# Substitutions in a helical minibinder against a flavodoxin-like protein

An aspartate on a strand, flanked by a glycine and a glutamine, marked the site on the target, a flavodoxin-like domain-containing protein from Oscillospiraceae. Nearby lay a charged helix and several loops.

Target sequence: MKYKMTVLYYSKAGNAEALARAIAREQQTKGDQIPPAYPCEAQKLLLIGLETNKAVDKQVNAFVRDLNPNRTKNVAFFCAGDDVSKLDELKSILKGNGVNVLDDVFTCQVKGGLFKAGKVSDEDIKKAVAWSNKVVDSLL

Starting minibinder, 77 residues: NLSPSERAEQRDRRDYMRNQREYQQQLQALQQQLQQAQQQGGSGEQIQNLQRRIQFAREPMEHFKEKYQQRRRQRQQ

Co-folded model of the target and the binder:
């Protein structure tokens, strides 16, 4: 059984997009980049995917500032990268707007060099999918 | 009054129709943005981004439709 949900991502390196595509396929739900082509409304859950190797983009910040319980009841984050401190301001904004932010955040290591972004592995993708099942089931 | 089986089928149909409507709205918005970018001489990168997003939107919609139709056929058997 499924409720209204959407998988969103902001992805310069393609890693958050790769995680989002696999999650959306598993959850049999739609996904798009941030900003999305069609605004999300009346969602029970938004899964928001980010890459933590850079600062949060202003477009992500602007999108999150406009979220409220009429647009989504719950948000959970998944990350390509492991710097979860990048989420702190976004979580504060969501909580201030009355949106429930789930504590369970997916992270993974992304190997790369100084001038080359790394790639998420197939194993990280499988782990992100498993994480999404746990998160989705927690709200049933 | 519906039986438990009939309630499950009605819920499945409602969930399917809701998801398909949301997929179609998103797909229409993306297709409109692609058409505008092509007409206005948008960059190759912009056009490729929109085409990729259209594929991403269409893939799960078609898969979800196929799975729904399989469940309907099984219930008719």
């Amino acid at each position: 059984m499924k409720y209204k949900m959407t998988v969103l991502y902001y992805s310069k390196a393609g890693n958050a997009e790769a995680l989002a595509r696999a999650i959306a396929r598993e959850q049999q739900t739609k996904g798009d980049q941030i900003p999305p082509a069609y605004p999300c409304e009346a969602q029970k859950l938004l899964l928001i995917g980010l890459e933590t190797n850079k600062a949060v983009d202003k477009q992500v910040n602007a999108f999150v500032r406009d979220l409220n319980p009429n647009r989504t009841k719950n948000v959970a984050f998944f990350c390509a990268g492991d710097d979860v401190s990048k989420l702190d301001e976004l979580k504060s904004i969501l909580k201030g707007n009355g949106v429930n932010v789930l504590d369970d955040v997916f992270t993974c290591q992304v190997k790369g060099g100084l001038f080359k972004a790394g790639k998420v592995s197939d194993e990280d993708i499988k782990k992100a999918v498993a994480w999404s099942n746990k998160v989705v089931d927690s709200l049933l | 009054n519906l039986s438990p089986s009939e309630r499950a089928e009605q819920r499945d149909r409602r969930d399917y129709m809701r998801n398909q409507r949301e997929y179609q709205q998103q797909l229409q918005a993306l297709q409109q943005q692609l058409q505008q970018a092509q007409q206005q001489g948008g960059s190759g990168e912009q056009i490729q981004n929109l085409q990729r997003r259209i594929q991403f939107a269409r893939e799960p919609m078609e898969h979800f439709k196929e799975k729904y139709q399989q469940r309907r056929r099984q219930r008719q058997q």

All structures and changes in binding described here came from computation, and none was measured.

That aspartate, Asp32, formed a salt bridge with Arg53 on the binder's second helix, which also met the target's helical Glu17, Arg21 and Arg25. The binder's first helix ran past target Gln28 through Gly31 and reached Ala37 and Tyr38. A script chose substitutions, applying each round's to the running best, initially the starting design.

## Round 1: Phe56 to Leu and Glu59 to Gln

With Phe56 to Leu and Glu59 to Gln, the design was predicted to bind far more weakly. On the second helix, Phe56 had rested against target Tyr9, Arg21, Ala24 and Gly31, while Glu59 paired with target Arg25. The variant could not be placed reliably, perhaps through losing the broad ring, the charge or both.

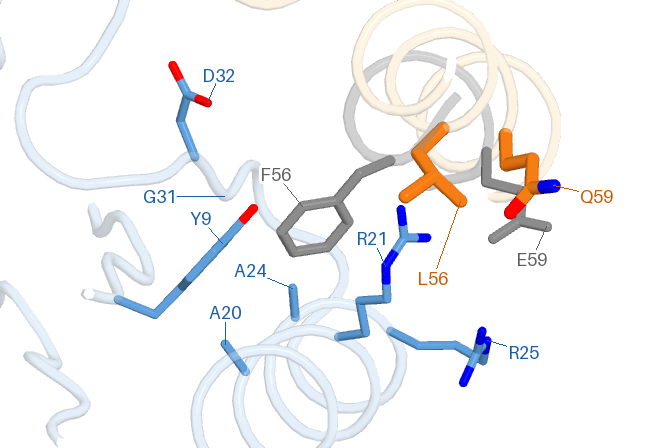
Phe56 to Leu and Glu59 to Gln overlaid on the earlier pose, with old side chains gray, new ones orange and target residues, including Tyr9, Arg21 and Arg25, blue. Dashes in these pictures mark polar contacts in a single prediction; some don't hold up in repeat predictions, and the text doesn't count them.

## Round 2: Asp15 to Asn

Asp15 to Asn left predicted binding about the same and was not kept. This first-helix aspartate had only grazed target Met1 and Lys2, and asparagine still grazed Met1, suggesting that the charge mattered little.

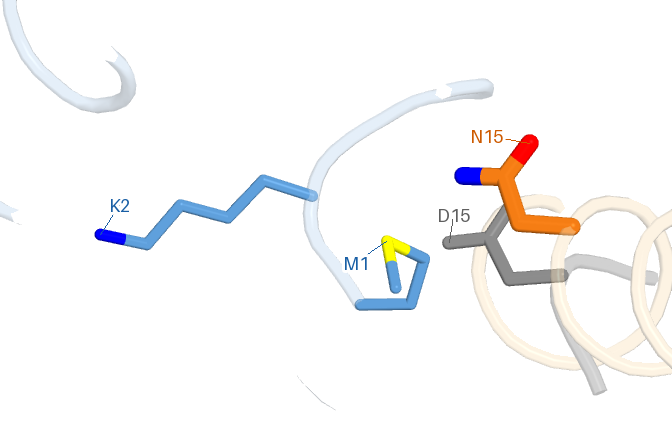
Asp15 to Asn beside target Met1 and Lys2.

## Round 3: Gln26 to Leu and Arg53 to Ser

Gln26 to Leu and Arg53 to Ser gave a variant predicted to bind much more weakly. Leucine's side chain could not reproduce the hydrogen bond from first-helix Gln26 to the target's Gly31 backbone, nor could serine replace the salt bridge to Asp32. No dependable pose emerged, and the losses could not be separated.

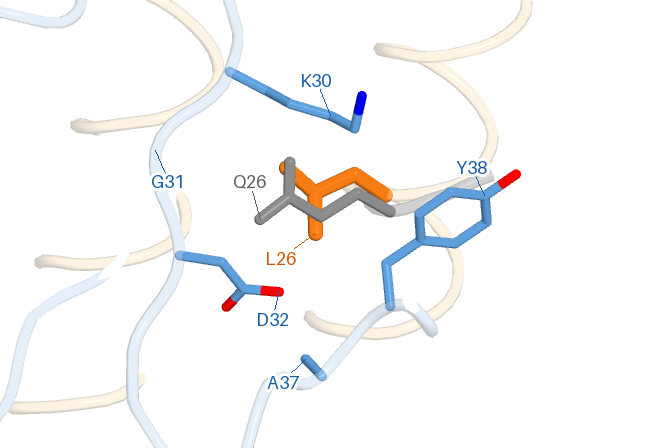
Gln26 to Leu near target Lys30, Gly31 and Asp32.

## Round 4: Leu30 to Tyr

After Leu30 to Tyr, the design was predicted to bind more weakly. The tyrosine kept leucine's contact with target Ala37 and added hydrogen bonds to target Asp32 and Gln33. Along the same first helix, however, Glu22 lost its salt bridges to target Lys4 and Lys30, and Gln25 its hydrogen bond to target Tyr38. Accommodating the ring may have cost more than the new contacts, here and elsewhere, returned.

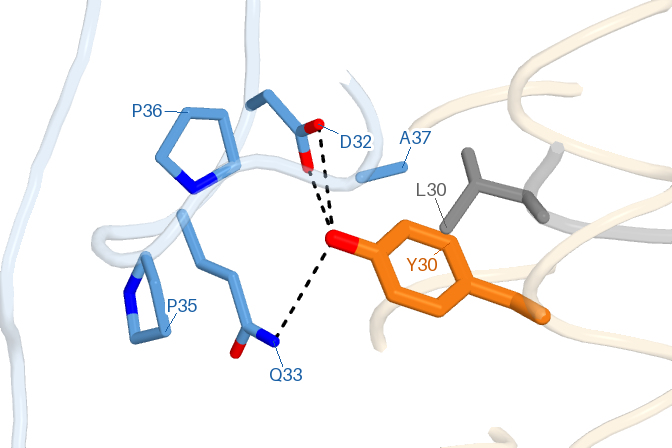
Leu30 to Tyr with target Asp32, Gln33 and Ala37.

## Round 5: Gln74 to Glu

Gln74 to Glu made no appreciable difference to predicted binding and was set aside. Neither side chain, near the end of the second helix, touched the target consistently.

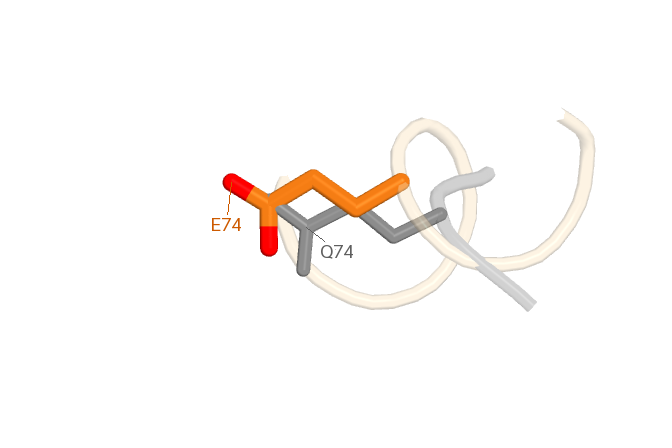
Gln74 to Glu, with no target residue near enough to draw.

## Round 6: Gln25 to Arg and His63 to Tyr

The variant carrying Gln25 to Arg and His63 to Tyr was predicted to bind more tightly and became the running best. On the first helix, arginine still lay against target Tyr38, though without glutamine's hydrogen bond. On the second, Tyr63 reached target Gln28, where histidine had lacked a lasting partner, and Phe56 gained contact with target Asp32. Added packing may explain the gain, but neither substitution was tested alone.

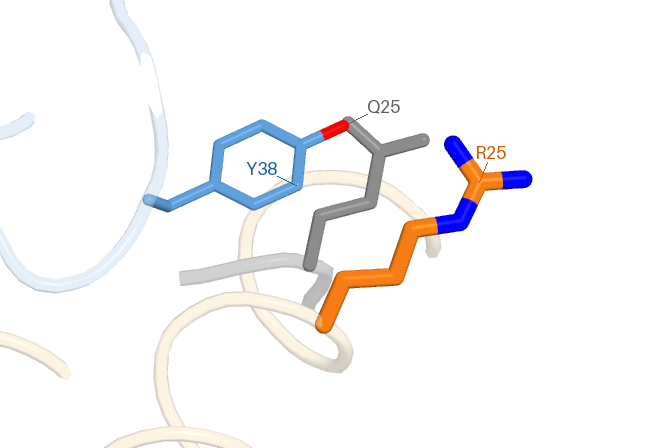
Gln25 to Arg beside target Tyr38.

## Round 7: Tyr63 to Trp

With Tyr63 to Trp, the design was predicted to bind about as tightly, so tyrosine stayed. Either ring leaned on target Gln28, and the larger one apparently offered no advantage. Elsewhere, binder Gln26 gained contact with target Lys30, while binder Tyr23 lost its hydrogen bond to that residue's backbone.

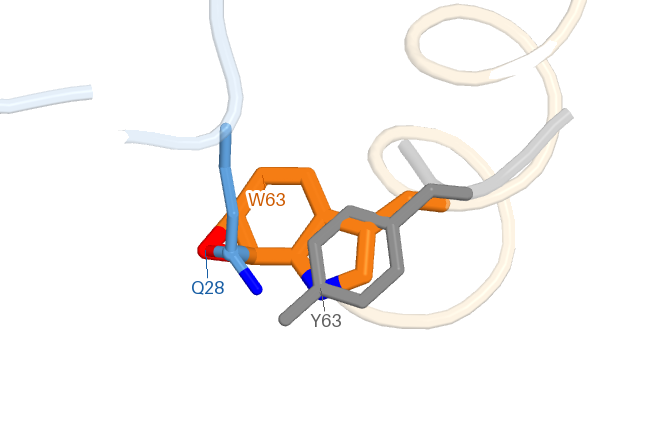
Tyr63 to Trp beside target Gln28.

## Round 8: Arg53 to Gln

Arg53 to Gln alone produced a design predicted to bind far more weakly. Arginine had paired with target Asp32 and lain along target Gln33, and the variant had no trustworthy pose. Glutamine is polar but shorter and neutral, so this position probably depended on positive charge, reach or both.

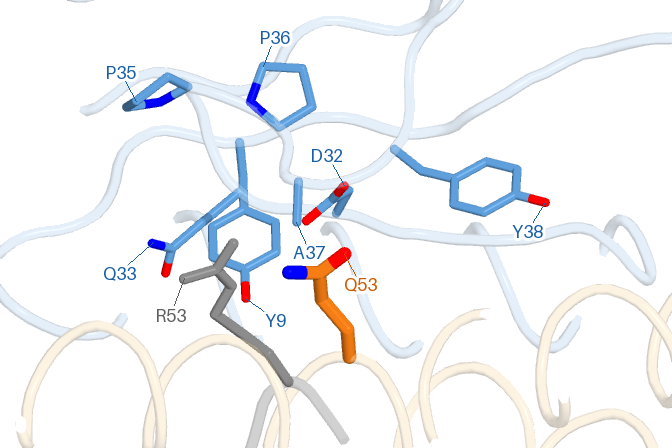
Arg53 to Gln near target Tyr9, Asp32 and Gln33.

## Round 9: Gln33 to Glu and Asn49 to Leu

Predicted binding was much weaker after the binder substitutions Gln33 to Glu and Asn49 to Leu. Second-helix Asn49 had hydrogen-bonded to the target's Gln33, whereas the binder's own Gln33 only brushed target Ala37. The variant's placement was uncertain. Losing the polar partner was a plausible cause, though the added charge could have contributed.

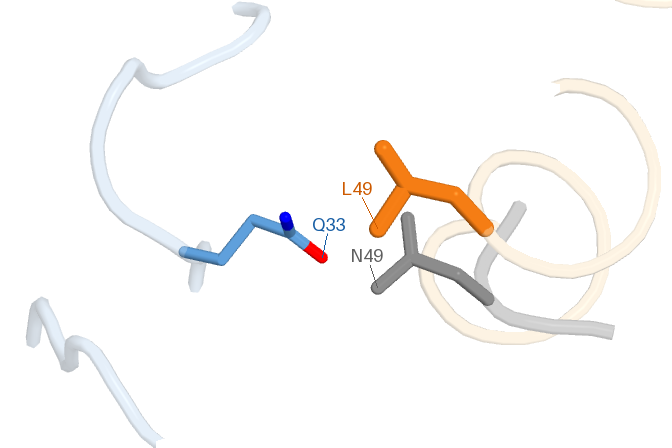
Asn49 to Leu beside target Gln33.

## Round 10: Arg53 to Glu and Phe56 to Gly

Combining Arg53 to Glu with Phe56 to Gly yielded a design predicted to bind far more weakly, with no reliable pose. Glutamate put a like charge where arginine had met target Asp32. Glycine removed the ring that had covered target Tyr9, Arg21 and their neighbours, and it also tends to destabilize helices.

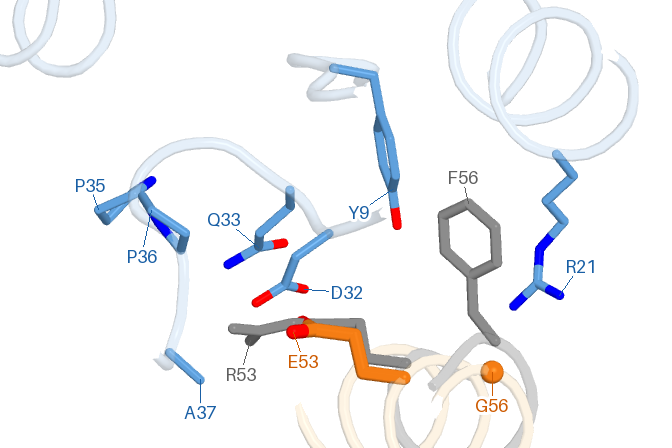
Arg53 to Glu and Phe56 to Gly overlaid on the earlier pose, near target Tyr9, Arg21 and Asp32.

## Round 11: Tyr63 to Phe and Phe64 to Val

Tyr63 to Phe and Phe64 to Val left predicted binding essentially unchanged and were not adopted. Both second-helix positions still touched target Gln28, although binder Tyr23 lost its hydrogen bond to the target's Lys30 backbone. The hydroxyl at 63 and the ring at 64 seemed dispensable here.

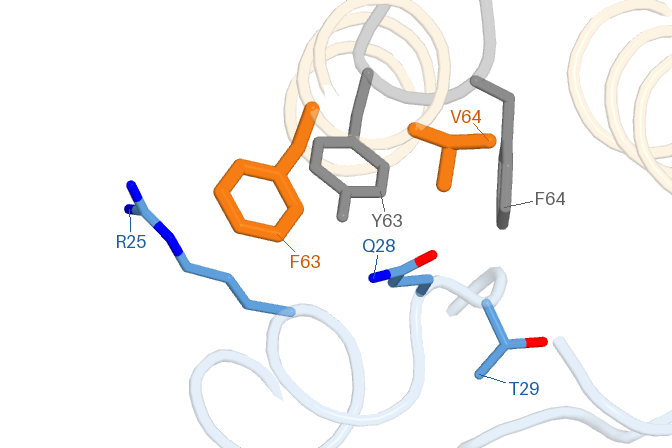
Tyr63 to Phe and Phe64 to Val near target Arg25, Gln28 and Thr29.

## Round 12: Gln26 to Val and Arg53 to His

With Gln26 to Val and Arg53 to His, the design was predicted to bind much more weakly and could not be positioned with confidence. Valine lacked the amide that had bonded to the target's Gly31 backbone. Histidine, shorter and mostly uncharged, was probably a poor replacement for arginine opposite target Asp32.

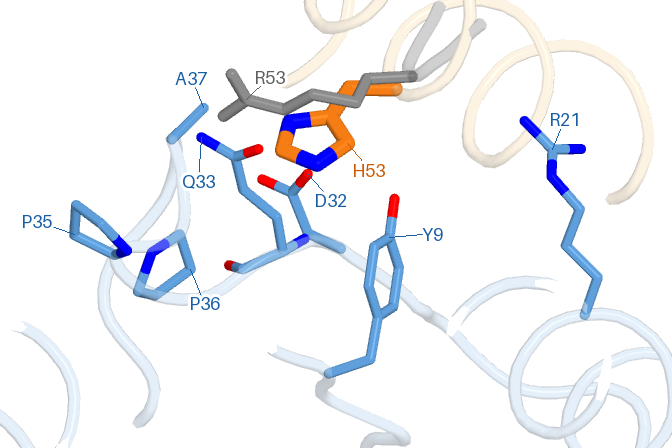
Arg53 to His overlaid on the earlier pose, near target Asp32 and Gln33.

## Round 13: Arg25 to Ile and Arg52 to Ile

A binder carrying Arg25 to Ile and Arg52 to Ile was predicted to bind far more weakly. Its Arg25 had rested on target Tyr38, while Arg52 had formed a salt bridge with target Glu17 and a backbone hydrogen bond with target Arg21. No convincing pose remained, possibly because isoleucine offered neither the length nor the charge.

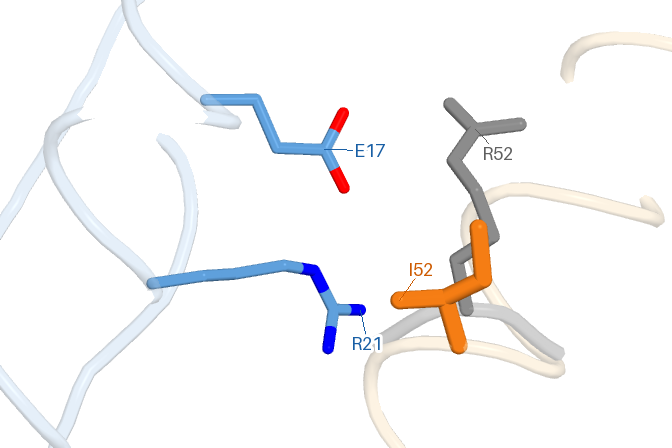
Arg52 to Ile overlaid on the earlier pose, near target Glu17 and Arg21.

## Round 14: Pro60 to Asp

Pro60 to Asp gave a design predicted to bind far more tightly, which became the running best. Proline had merely skimmed target Thr29, but aspartate formed salt bridges with target Arg21 and Arg25. The pose shifted: among other changes, binder Asn19 met target Thr29, and binder Phe56 left target Tyr9. Matching the arginines' charge probably helped, and removing proline may also have regularized the second helix.

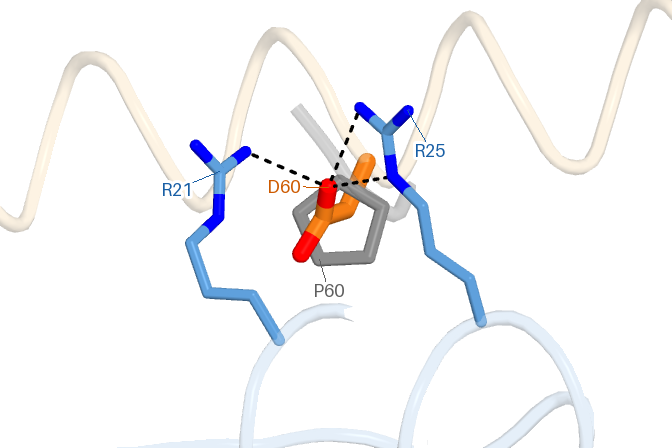
Pro60 to Asp beside target Arg21 and Arg25, with the old binder overlaid on the new pose.

## Round 15: Arg11 to Leu and Phe64 to Val

After Arg11 to Leu and Phe64 to Val, the design was predicted to bind more tightly, and both entered the running best. First-helix position 11 had no persistent target contact before or after. Valine retained phenylalanine's contact with target Gln28 but not Arg25. Binder Ala29 and Lys67 gained packing against target Tyr38 and Gln28 respectively, while some first-helix contacts lapsed. These exchanges did not clearly explain the gain, and Val64 had been part of a neutral pair in round 11.

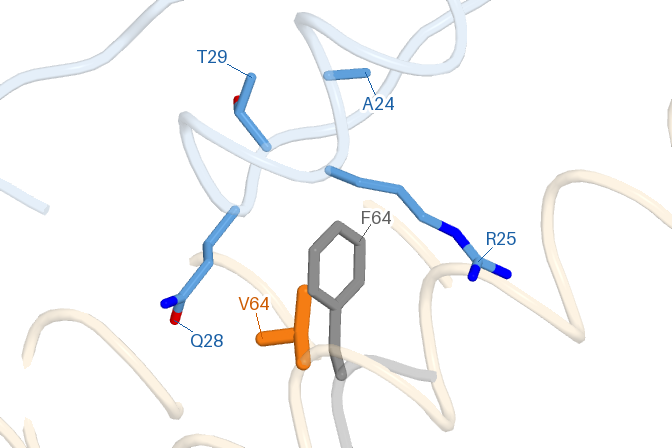
Phe64 to Val near target Ala24, Arg25, Gln28 and Thr29.

## Round 16: Lys67 to Phe

Lys67 to Phe sharply weakened predicted binding. The flexible second-helix lysine had lain against target Gln28, and a rigid, nonpolar ring may have suited that spot poorly. With no secure pose for the variant, the size of the loss remained unexplained.

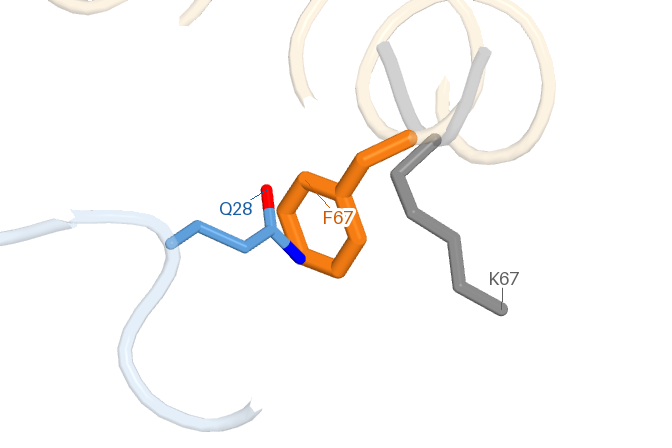
Lys67 to Phe overlaid on the earlier pose, beside target Gln28.

## Round 17: Ala29 to Leu and Tyr63 to Glu

The design with Ala29 to Leu and Tyr63 to Glu was predicted to bind much more weakly. First-helix Ala29 had nestled against target Ala37 and Tyr38, and Tyr63 by now rested on target Arg25. Leucine may have crowded the loop, or glutamate may have sacrificed useful ring packing, but no reliable pose showed which.

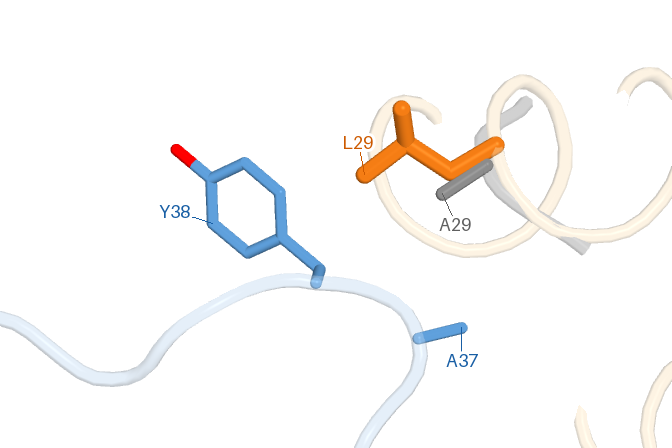
Ala29 to Leu overlaid on the earlier pose, near target Ala37 and Tyr38.

## Round 18: Glu22 to Asp and Leu30 to Ala

Far weaker predicted binding followed Glu22 to Asp and Leu30 to Ala, and the pose was left in doubt. Both shortened first-helix side chains. Aspartate kept the charge but may have fallen short of glutamate's partner, target Lys30, while alanine offered less surface to target Ala37.

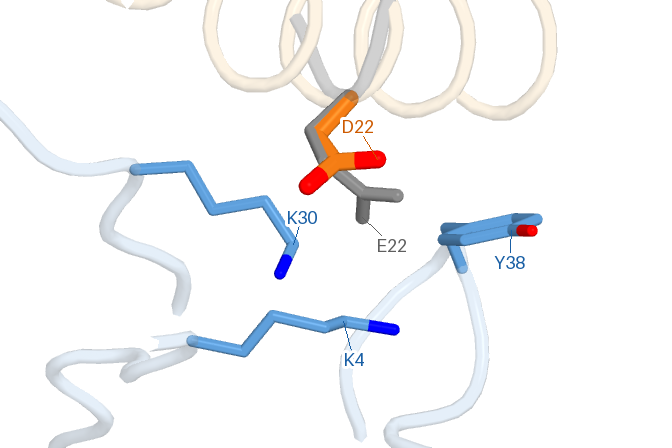
Glu22 to Asp overlaid on the earlier pose, near target Lys4, Lys30 and Tyr38.

## Round 19: Asn19 to Phe and Arg53 to Tyr

With Asn19 to Phe and Arg53 to Tyr, the design was predicted to bind far more weakly, in a different pose. Asn19 had hydrogen-bonded to the target's Gln28 backbone, whereas phenylalanine met target Pro39, Glu41 and Arg71. Tyr53 exchanged the Asp32 salt bridge for contacts with target Lys30, Gly31 and Tyr38. The new arrangement apparently did not compensate for the old.

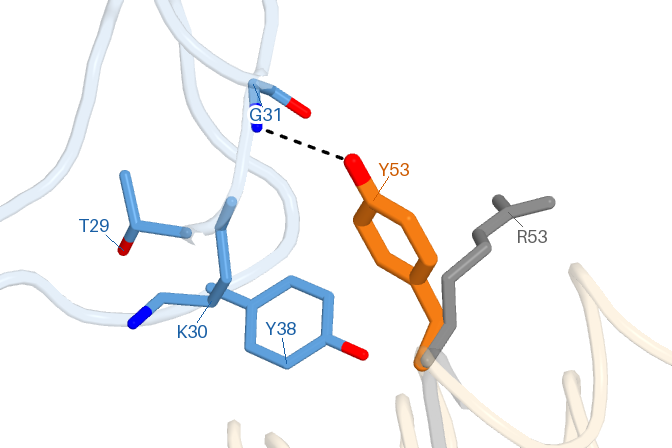
Arg53 to Tyr near target Lys30, Gly31 and Tyr38, with the old binder overlaid on the new pose.

## The resulting design

The overall best came from round 15 and was predicted to bind far more tightly than the start, with a confidently modelled interface. It carried Arg11 to Leu, Gln25 to Arg, Pro60 to Asp, His63 to Tyr and Phe64 to Val.

Final sequence: NLSPSERAEQLDRRDYMRNQREYQRQLQALQQQLQQAQQQGGSGEQIQNLQRRIQFAREDMEYVKEKYQQRRRQRQQ

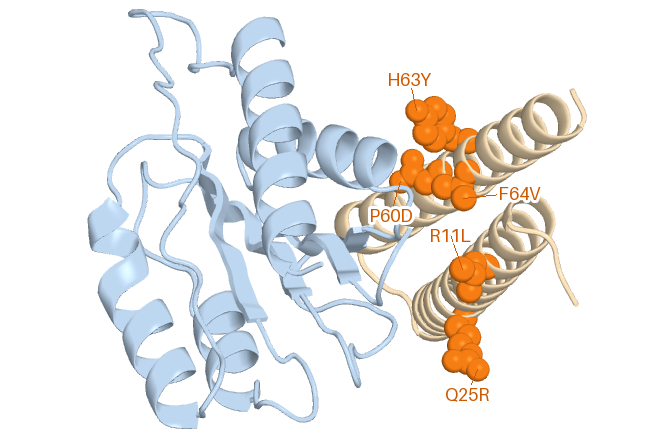
The whole final complex, with the target pale blue, the binder pale orange and side chains differing from the start as orange spheres.

## What this target wanted from a binder

The predictions favored complementary charges along the binder's second helix. Single substitutions gave the clearest evidence: a long, positive Arg53 opposite target Asp32, and an acidic Asp60 opposite target Arg21 and Arg25. They also favored retaining polar Asn49, positive Arg52, aromatic Phe56 and acidic Glu59, although these were changed only in pairs.

On the first helix, paired evidence likewise supported acidic Glu22 for target Lys30, the amides of Asn19 and Gln26 for the target backbone, and small Ala29 beside the loop. Leucine was preferred to tyrosine at position 30. Binder Tyr23 lay against target Thr29 and Lys30 but was never varied.

Near target Gln28, binder position 63 accepted several aromatic rings and 64 accepted valine, while 67 favored lysine over phenylalanine. Overall, the predictions argued against removing charged or hydrogen-bonding partners from the centre of the site, and against adding bulky rings at binder positions 30 and 67.